The target is a MoaD/ThiS family protein from Bacillota.

Target sequence: MQVKIKVYPPPFIKADALDQDNFIEIDEGGTLRQIYQKLKIPLFLSPFIYSTVNYKKTNLDTSLKKGDIVSFISFMSGG

Starting antibody Fv, with its heavy chain (HC) and light chain (LC) each numbered sequentially: VH: EVQLQESGPGLVKPSETLSLTCTVSGDSVTRNAWNWIRQPPGRALEWMGYISSSGDTLYSLSLRSRITISRDTSKNQYSLRLSSVTAADTAMYYCALMTSRRLAFAYWGQGTTVTVSS VL: DIVLTQSPSSLSASVGDRVTITCRASESLTEILRRNNHWFQQKPGKAPKLLIYLVSKLDSGVPSRFSGSGSGTDFTLTISSLQPEDFATYYCQQGSDDSLTFGQGTKLEIK

The two are predicted to dock like this:
């Protein structure tokens, strides 16, 4: 069973996996890690990317449910 | 300055668990990304995995079923466990720090050799 | 997984020579991944040392005779005037979606 997740993607990627309203479908019980993967955000960079679920910083294996909002707020690069 | 030092047994029997600890000074294990990288004798470097500032882990696909990386913030240490070892796991093992500024392994420990042998 | 192929696998050169080592990724790279390519120097019995990060940036304390460049899937380390202390093995390293990969290494011997 698939659920819709609202996603505010980071500005440095193409968000081809999001629909026109910034939704993506994942299996029920899917995780923030799966959002990284579907958006093609490299997982090895996750320590340096500030991402939230429902405006709260969470870990990658947190389960998502229908109506959750995932936001990618900042990215730190070498510099 | 950040310093990393590997410690643990240099000899592990086949089928047992390899266990190493990295002691960190000059930075906190609650920041950046803390990695294990190994190098079999005469071979290329192999990234094994990391533990991040948030406590999230990422493991290389080839080791994912056998590897655990954890941290002890009170001792400013992070650790590697690799289960069911074979002779193929004989290598020099390094702890290494990936920093936000470089997004690269900027700091390395001096390495510790682990031999898997009966 | 991405395979990184370095060329050459080994070479011998004289002090003062210009040396070029190449690194090729086996797959196309997104813009963010292309930037995550780095070079390390490793001397016998020692841990690797970061030389070049993010394709072309010199790490602190690295001599200016070292430089890096890259485009597409191809990356290059250049030593403009080889010195005796540059005897080492050189590794490129590339980030991919869920992995960090090293090339097989290039052994540089100084005559």
């Amino acid at each position: 069973m698939q659920v819709k997740i609202k996603v505010y993607p980071p500005p440095f990627i193409k968000a081809d996996a999001l629909d026109q309203d910034n939704f993506i479908e994942i299996d029920e019980g899917g995780t923030l890690r799966q959002i990284y993967q579907k958006l093609k955000i490299p997982l090895f960079l996750s320590p340096f990317i500030y991402s939230t679920v429902n405006y709260k910083k969470t870990n990658l294996d947190t389960s998502l449910k229908k109506g959750d909002i995932v936001s990618f707020i900042s990215f730190m690069s070498g510099g | 300055e950040v310093q990393l030092q590997e410690s643990g047994p240099g000899l592990v029997k086949p089928s047992e668990t390899l266990s190493l600890t990295c002691t960190v000074s000059g930075d906190s294990v609650t920041r950046n990304a803390w990695n294990w990288i190994r190098q079999p004798p005469g071979r290329a470097l192999e990234w094994m995995g990391y533990i991040s500032s948030s406590g999230d882990t990422l493991y290389s696909l080839s080791l994912r079923s056998r590897i655990t990386i954890s941290r002890d913030t009170s001792k400013n240490q992070y650790s590697l466990r690799l289960s069911s070892v074979t002779a193929a796991d004989t290598a020099m093992y390094y702890c290494a720090l990936m920093t936000s500024r470089r997004l690269a392994f900027a700091y390395w420990g001096q390495g510790t050799t682990v031999t898997v042998s009966s | 997984d991405i395979v990184l192929t370095q060329s050459p696998s080994s070479l011998s050169a004289s002090v003062g020579d210009r040396v070029t080592i190449t690194c090729r990724a086996s797959e196309s790279l997104t813009e963010i991944l292309r930037r995550n390519n780095h070079w390390f120097q490793q001397k016998p019995g020692k841990a690797p040392k970061l030389l070049i990060y993010l394709v072309s940036k010199l790490d602190s304390g690295v001599p200016s005779r070292f430089s890096g460049s890259g485009s597409g899937t191809d990356f290059t380390l250049t030593i403009s005037s080889l010195q005796p202390e540059d005897f080492a093995t050189y590794y490129c390293q590339q980030g991919s979606d869920d992995s960090l990969t090293f090339g097989q290494g290039t052994k540089l011997e100084i005559k």

Every structure and outcome here is a computed prediction, with nothing measured in an assay.

What happens when HC N32R/D56Y is combined with LC L100D?

The variant scores far below the starting design, which remains the working design. Originally, HC D56 rests against target N59 and L60 and hydrogen-bonds to the L60 backbone, LC L100 meets target F44, and HC N32 grazes target P47 and F48. Losing that bond or placing a charge beside a phenyl ring could be costly, but the variant cannot be placed reliably on the target, so the cause is uncertain.

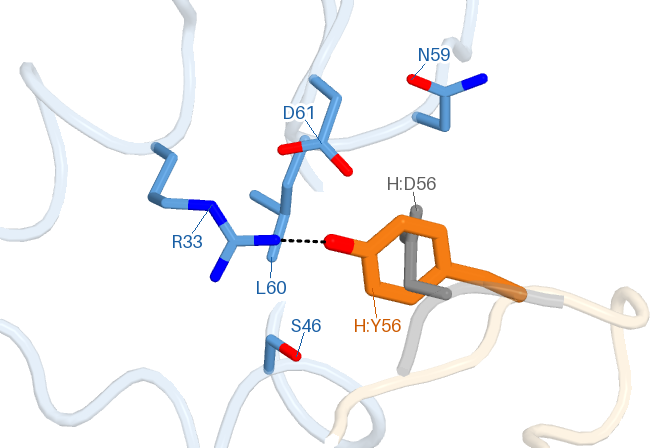
HC D56Y near target N59 and L60, with the old side chain gray, the new one orange and target residues blue. Each close-up shows one of several predicted models, with close polar atoms joined by dashes; the text goes by what most predictions agree on, which may be fewer bonds.

What does HC T99I do?

It scores about level with the working design and is not kept. Threonine and isoleucine alike only brush target F48 from this CDR-H3 position, so the more hydrophobic side chain appears to find little to bury.

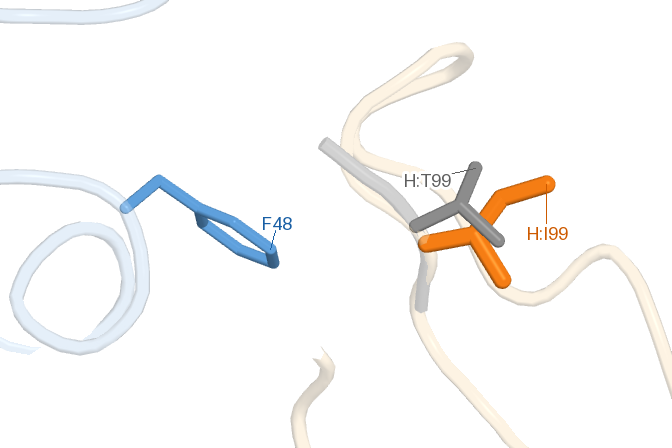
HC T99I beside target F48.

How does LC S96E fare?

It is computed to be roughly neutral and is set aside. This CDR-L3 serine skims target P42 and F44, while glutamate skims only F44. Neighboring LC D97 gains a backbone hydrogen bond with target F44, to no evident benefit.

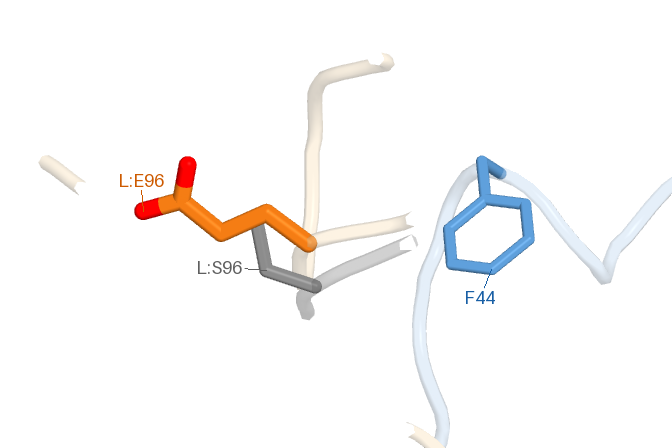
LC S96E beside target F44.

And LC S96G, at the same position?

This too scores on a par with the working design, so serine stays. Glycine retains the faint contacts with target P42 and F44, suggesting that the side chain here contributes little.

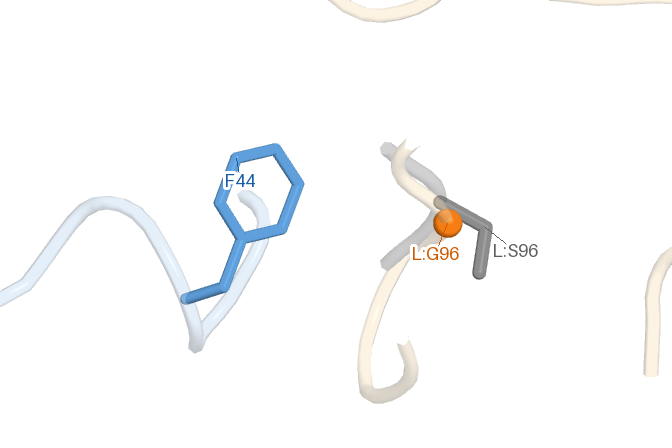
LC S96G beside target F44.

What comes of LC D97W, one residue along?

It is computed to be favorable and enters the working design. Aspartate offers only a backbone-to-backbone hydrogen bond with target L43. Tryptophan keeps that bond, adds another with target F44, and lies against the target loop at K40, I41 and P42. A broad ring probably suits the nonpolar surface of proline, isoleucine and the lysine stem better than a short carboxylate does.

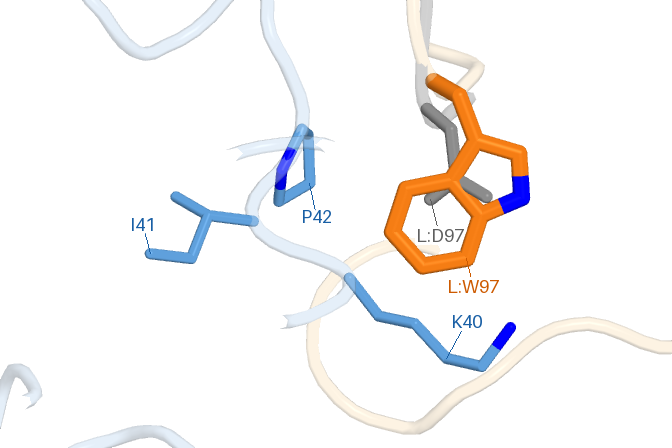
LC D97W with target K40, I41 and P42.

How does HC V29I/S54D with LC W97Y compare?

It scores above the working design, and all three changes carry forward. In CDR-H2, HC D54 forms a salt bridge with target K57, which serine hardly reached. LC Y97 still covers target K40 and P42 and bonds to the L43 backbone, but gives up I41 and the F44 bond. HC 29 has no stable target contact either way. Elsewhere, the HC T57 backbone gains a hydrogen bond to target R33, and LC D98 leaves target L43. The salt bridge is a plausible contributor, though it is not tested alone.

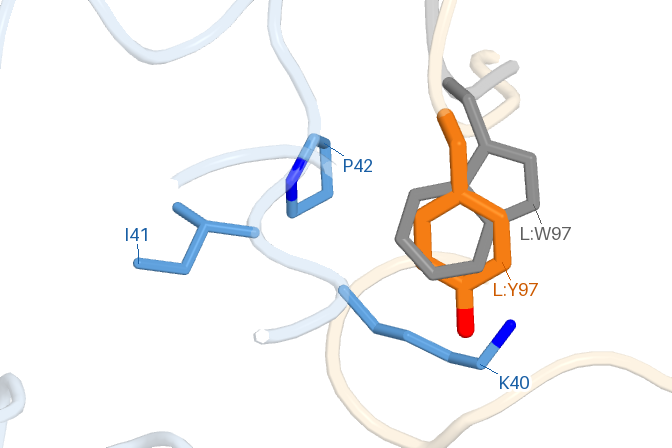
LC W97Y with target K40, I41 and P42.

What about HC D56P with LC Y97W/L100F?

The combination is computed to be unfavorable and is dropped. HC P56 touches target T58 in place of N59 and L60, losing the hydrogen bond. LC W97 regains target I41, and LC F100 reaches target L43 as well as F44. However, the binder shifts: HC Y50 loses its hold on target L43 and F44, and HC D54 trades its salt bridge for other contacts with target K57. Either the rigid proline or the added bulk might cause the shift.

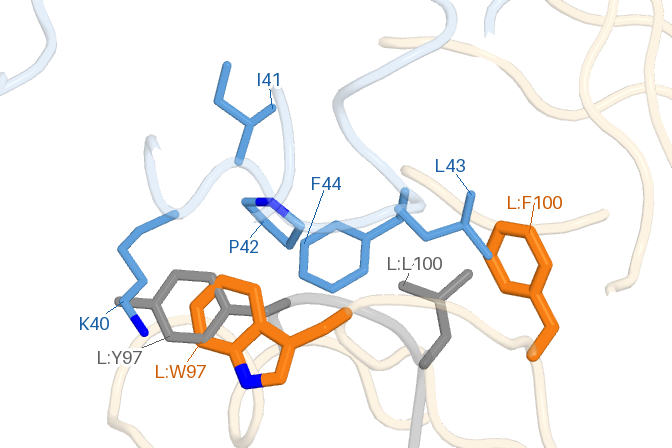
LC Y97W/L100F along target K40 to F44.

What is the effect of LC Y97N alone?

It scores below the working design, so tyrosine stays. Asparagine preserves the backbone bond with target L43 but no longer covers K40 and P42. New contacts from LC L54 and K57 to target G78 and G79, respectively, do not compensate. This supports the idea that the ring's packing matters at LC 97.

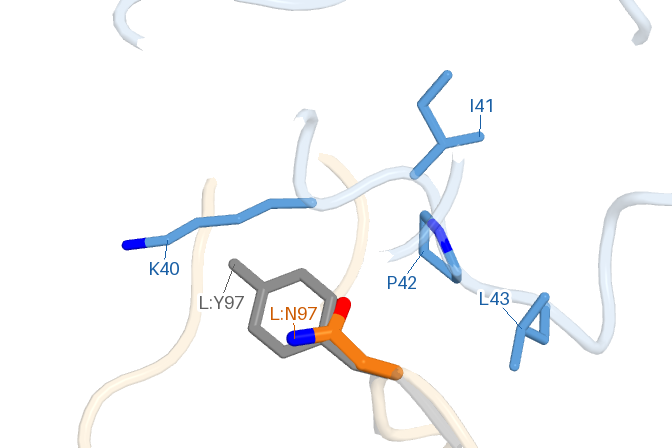
LC Y97N with target K40, P42 and L43.

Where does HC T99I with LC N36F/S96E land?

It scores above the working design and replaces it. In CDR-L1, LC N36 contacts target F44, whereas phenylalanine spans both F44 and L45, a hydrophobic pair on a target helix. HC I99 and LC E96 remain peripheral, while HC L58 loses target F44 and LC I32 loses target L45. Since the other two changes were each neutral earlier, LC N36F is the likeliest source of the gain, although a joint effect is possible.

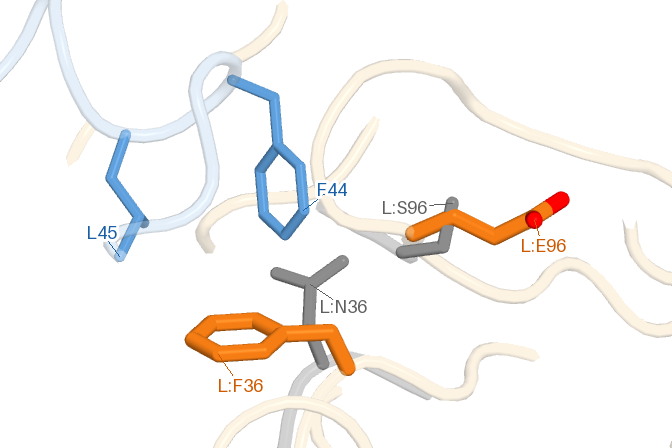
LC N36F/S96E with target F44 and L45.

What follows from LC F36M?

The change is computed to be unfavorable, and phenylalanine is retained. Methionine reaches the same target residues, F44 and L45. LC I32 recovers target L45, while HC R31 loses a hydrogen bond to the target P47 backbone. The local contacts do not explain the drop, but a flat, rigid ring may fit this patch better than a flexible chain.

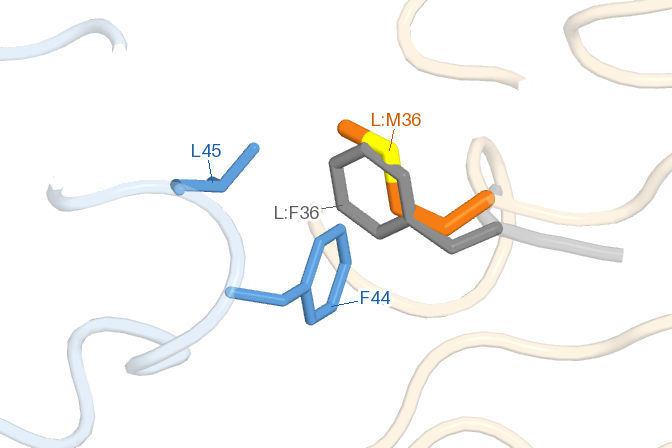
LC F36M with target F44 and L45.

How does HC D56E/S100N with LC G95L do?

It scores below the working design and is discarded. HC N100 keeps target F48 and adds packing and a hydrogen bond to the backbone at F75. LC L95 settles against target F44 and L45, where glycine only grazed F44. But the longer HC E56 scarcely meets target N59 and L60 and loses its hydrogen bond. Bonds from HC R31 and T57 also vanish, and that of HC Y50 moves from target L43 to F44. These losses may outweigh the new packing.

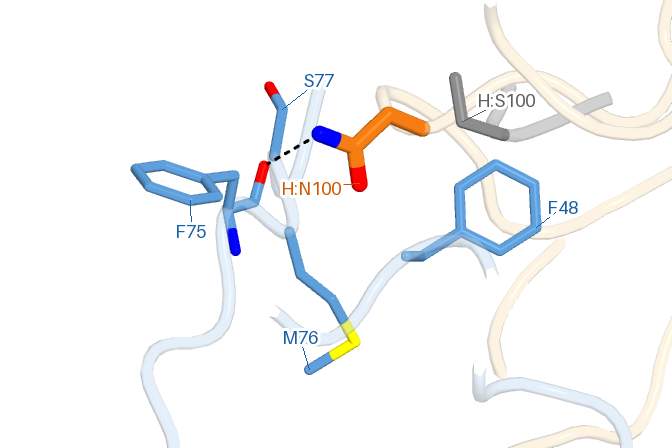
HC S100N with target F48, F75, M76 and S77.

What results from HC D56G/R101V with LC Y97H?

The set is computed to be strongly unfavorable and is not adopted. HC G56 lets go of target N59 and L60, and HC V101 loses arginine's slight contact with target G79. LC H97 retains target K40 and the L43 backbone bond but misses P42. Weakening two separate parts of the interface at once may account for the size of the drop.

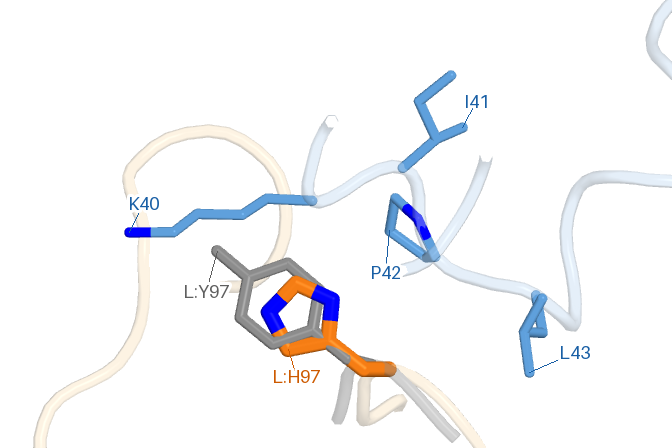
LC Y97H with target K40, P42 and L43.

And HC T30N/A33L/I99M?

This variant scores far below the working design, which stands. HC 30 remains without a stable contact, and HC 99 still only brushes target F48. HC L33 extends alanine's contact with target P47 to F48, while HC M98 loses F48. Leucine might crowd a spot suited to a small residue, but these modest differences do not readily explain so large a fall.

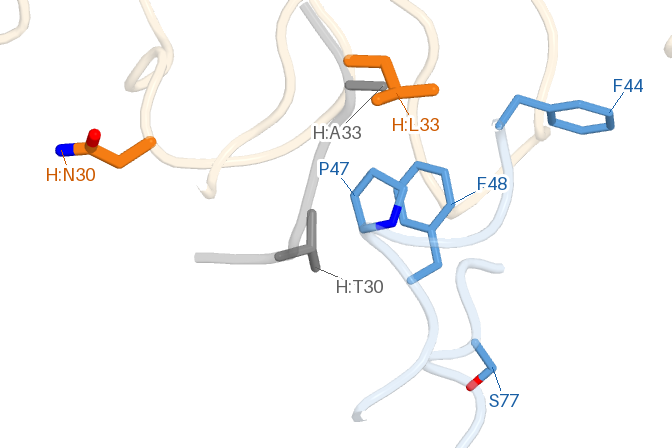
HC T30N/A33L with target F44, P47 and F48.

What happens with HC D56S plus LC I32Y/S99N?

It is computed to be unfavorable, and none of the changes is kept. HC S56 maintains the hydrogen bond and packing at target L60 but loses N59. LC Y32 leaves target P42 for F12 and M76, and LC 99 stays at the fringe of target F44. The HC D54 salt bridge and the HC R31 hydrogen bond disappear, perhaps costing more than new contacts at target F44 and S46 return.

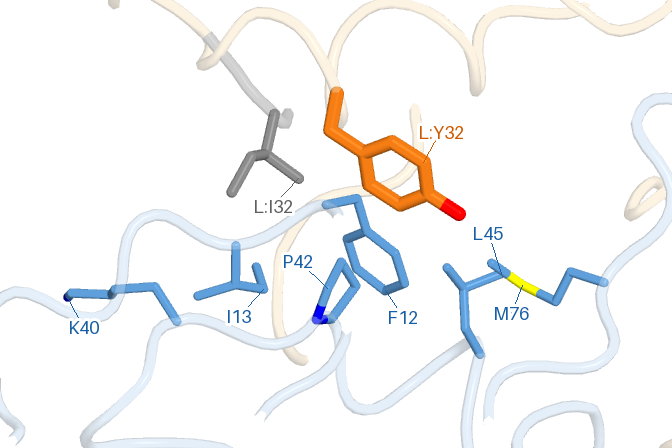
LC I32Y with target F12, P42 and M76.

How does HC D56N with LC L33Y/Y97S turn out?

It scores far below the working design and is left behind. HC N56 holds target L60 but not N59. LC Y33 keeps leucine's contact with target P42 and adds a hydrogen bond to the K40 backbone. LC S97 makes only backbone bonds, with target L43 and F44, and LC I32 also comes off target P42. Losing the ring over target K40 and P42 probably contributes, as with LC Y97N.

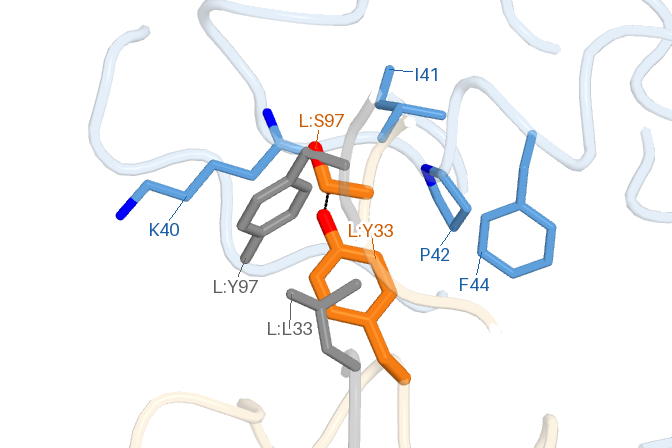
LC L33Y/Y97S with target K40, P42 and F44.

What does HC R101L with LC S99D/L100V do?

It is computed to be unfavorable, leaving the working design unchanged. HC L101 loses a marginal contact with target G79. The shorter LC V100 hardly reaches target F44, which leucine packed against, and LC D99 puts a charge at the edge of that ring. HC L103 also loses target L45, and HC R31 its hydrogen bond. Despite some gains elsewhere, poorer coverage of the hydrophobic helix is a reasonable explanation.

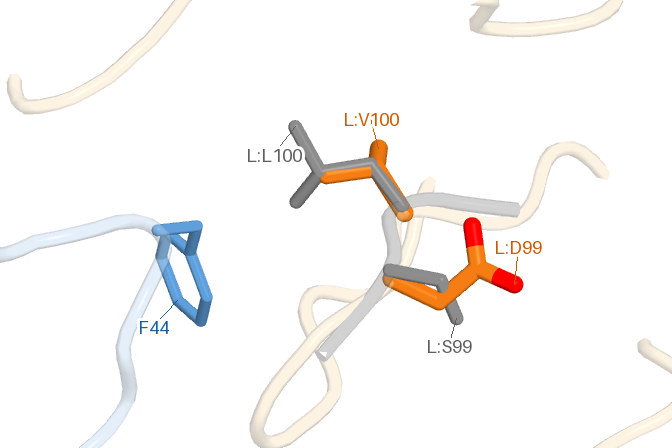
LC S99D/L100V beside target F44.

Which design comes out best overall?

The one carrying HC V29I/S54D/T99I and LC N36F/S96E/D97Y. It scores far above the start, and its interface is predicted with confidence.

Final sequence: VH: EVQLQESGPGLVKPSETLSLTCTVSGDSITRNAWNWIRQPPGRALEWMGYISSDGDTLYSLSLRSRITISRDTSKNQYSLRLSSVTAADTAMYYCALMISRRLAFAYWGQGTTVTVSS VL: DIVLTQSPSSLSASVGDRVTITCRASESLTEILRRFNHWFQQKPGKAPKLLIYLVSKLDSGVPSRFSGSGSGTDFTLTISSLQPEDFATYYCQQGEYDSLTFGQGTKLEIK

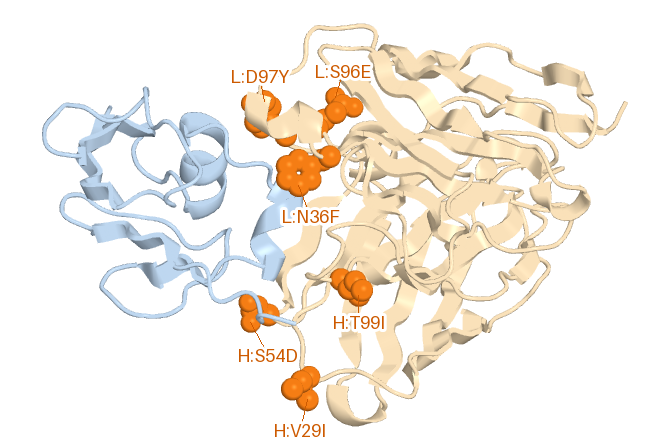
The final complex, with the target pale blue, the binder pale orange and side chains that differ from the start as orange spheres.

So what does this target want from a binder?

The predictions favor nonpolar coverage of the target's helical stretch from L43 to F48. LC F36, LC L100 and HC Y50 surround target F44, HC A33 and S52 meet target P47, and HC M98, S100 and L103 cover target F48. The clearest preferences are aromatic: phenylalanine over methionine at LC 36, and tyrosine or tryptophan at LC 97, lying over target K40 and P42 while its backbone bonds to L43.

At the polar edge, the favored design pairs HC D54 with target K57 and HC D56 with the target L60 backbone. Every variant replacing HC D56 scores lower, though always alongside other changes. LC 96 and HC 99 tolerate the single changes tried.

The predictions argue against small polar residues at LC 97 and, less certainly because the changes came in groups, against enlarging HC A33 or replacing LC L100. They tend to favor added contacts that leave the existing hydrogen bonds and salt bridge of CDR-H2 in place.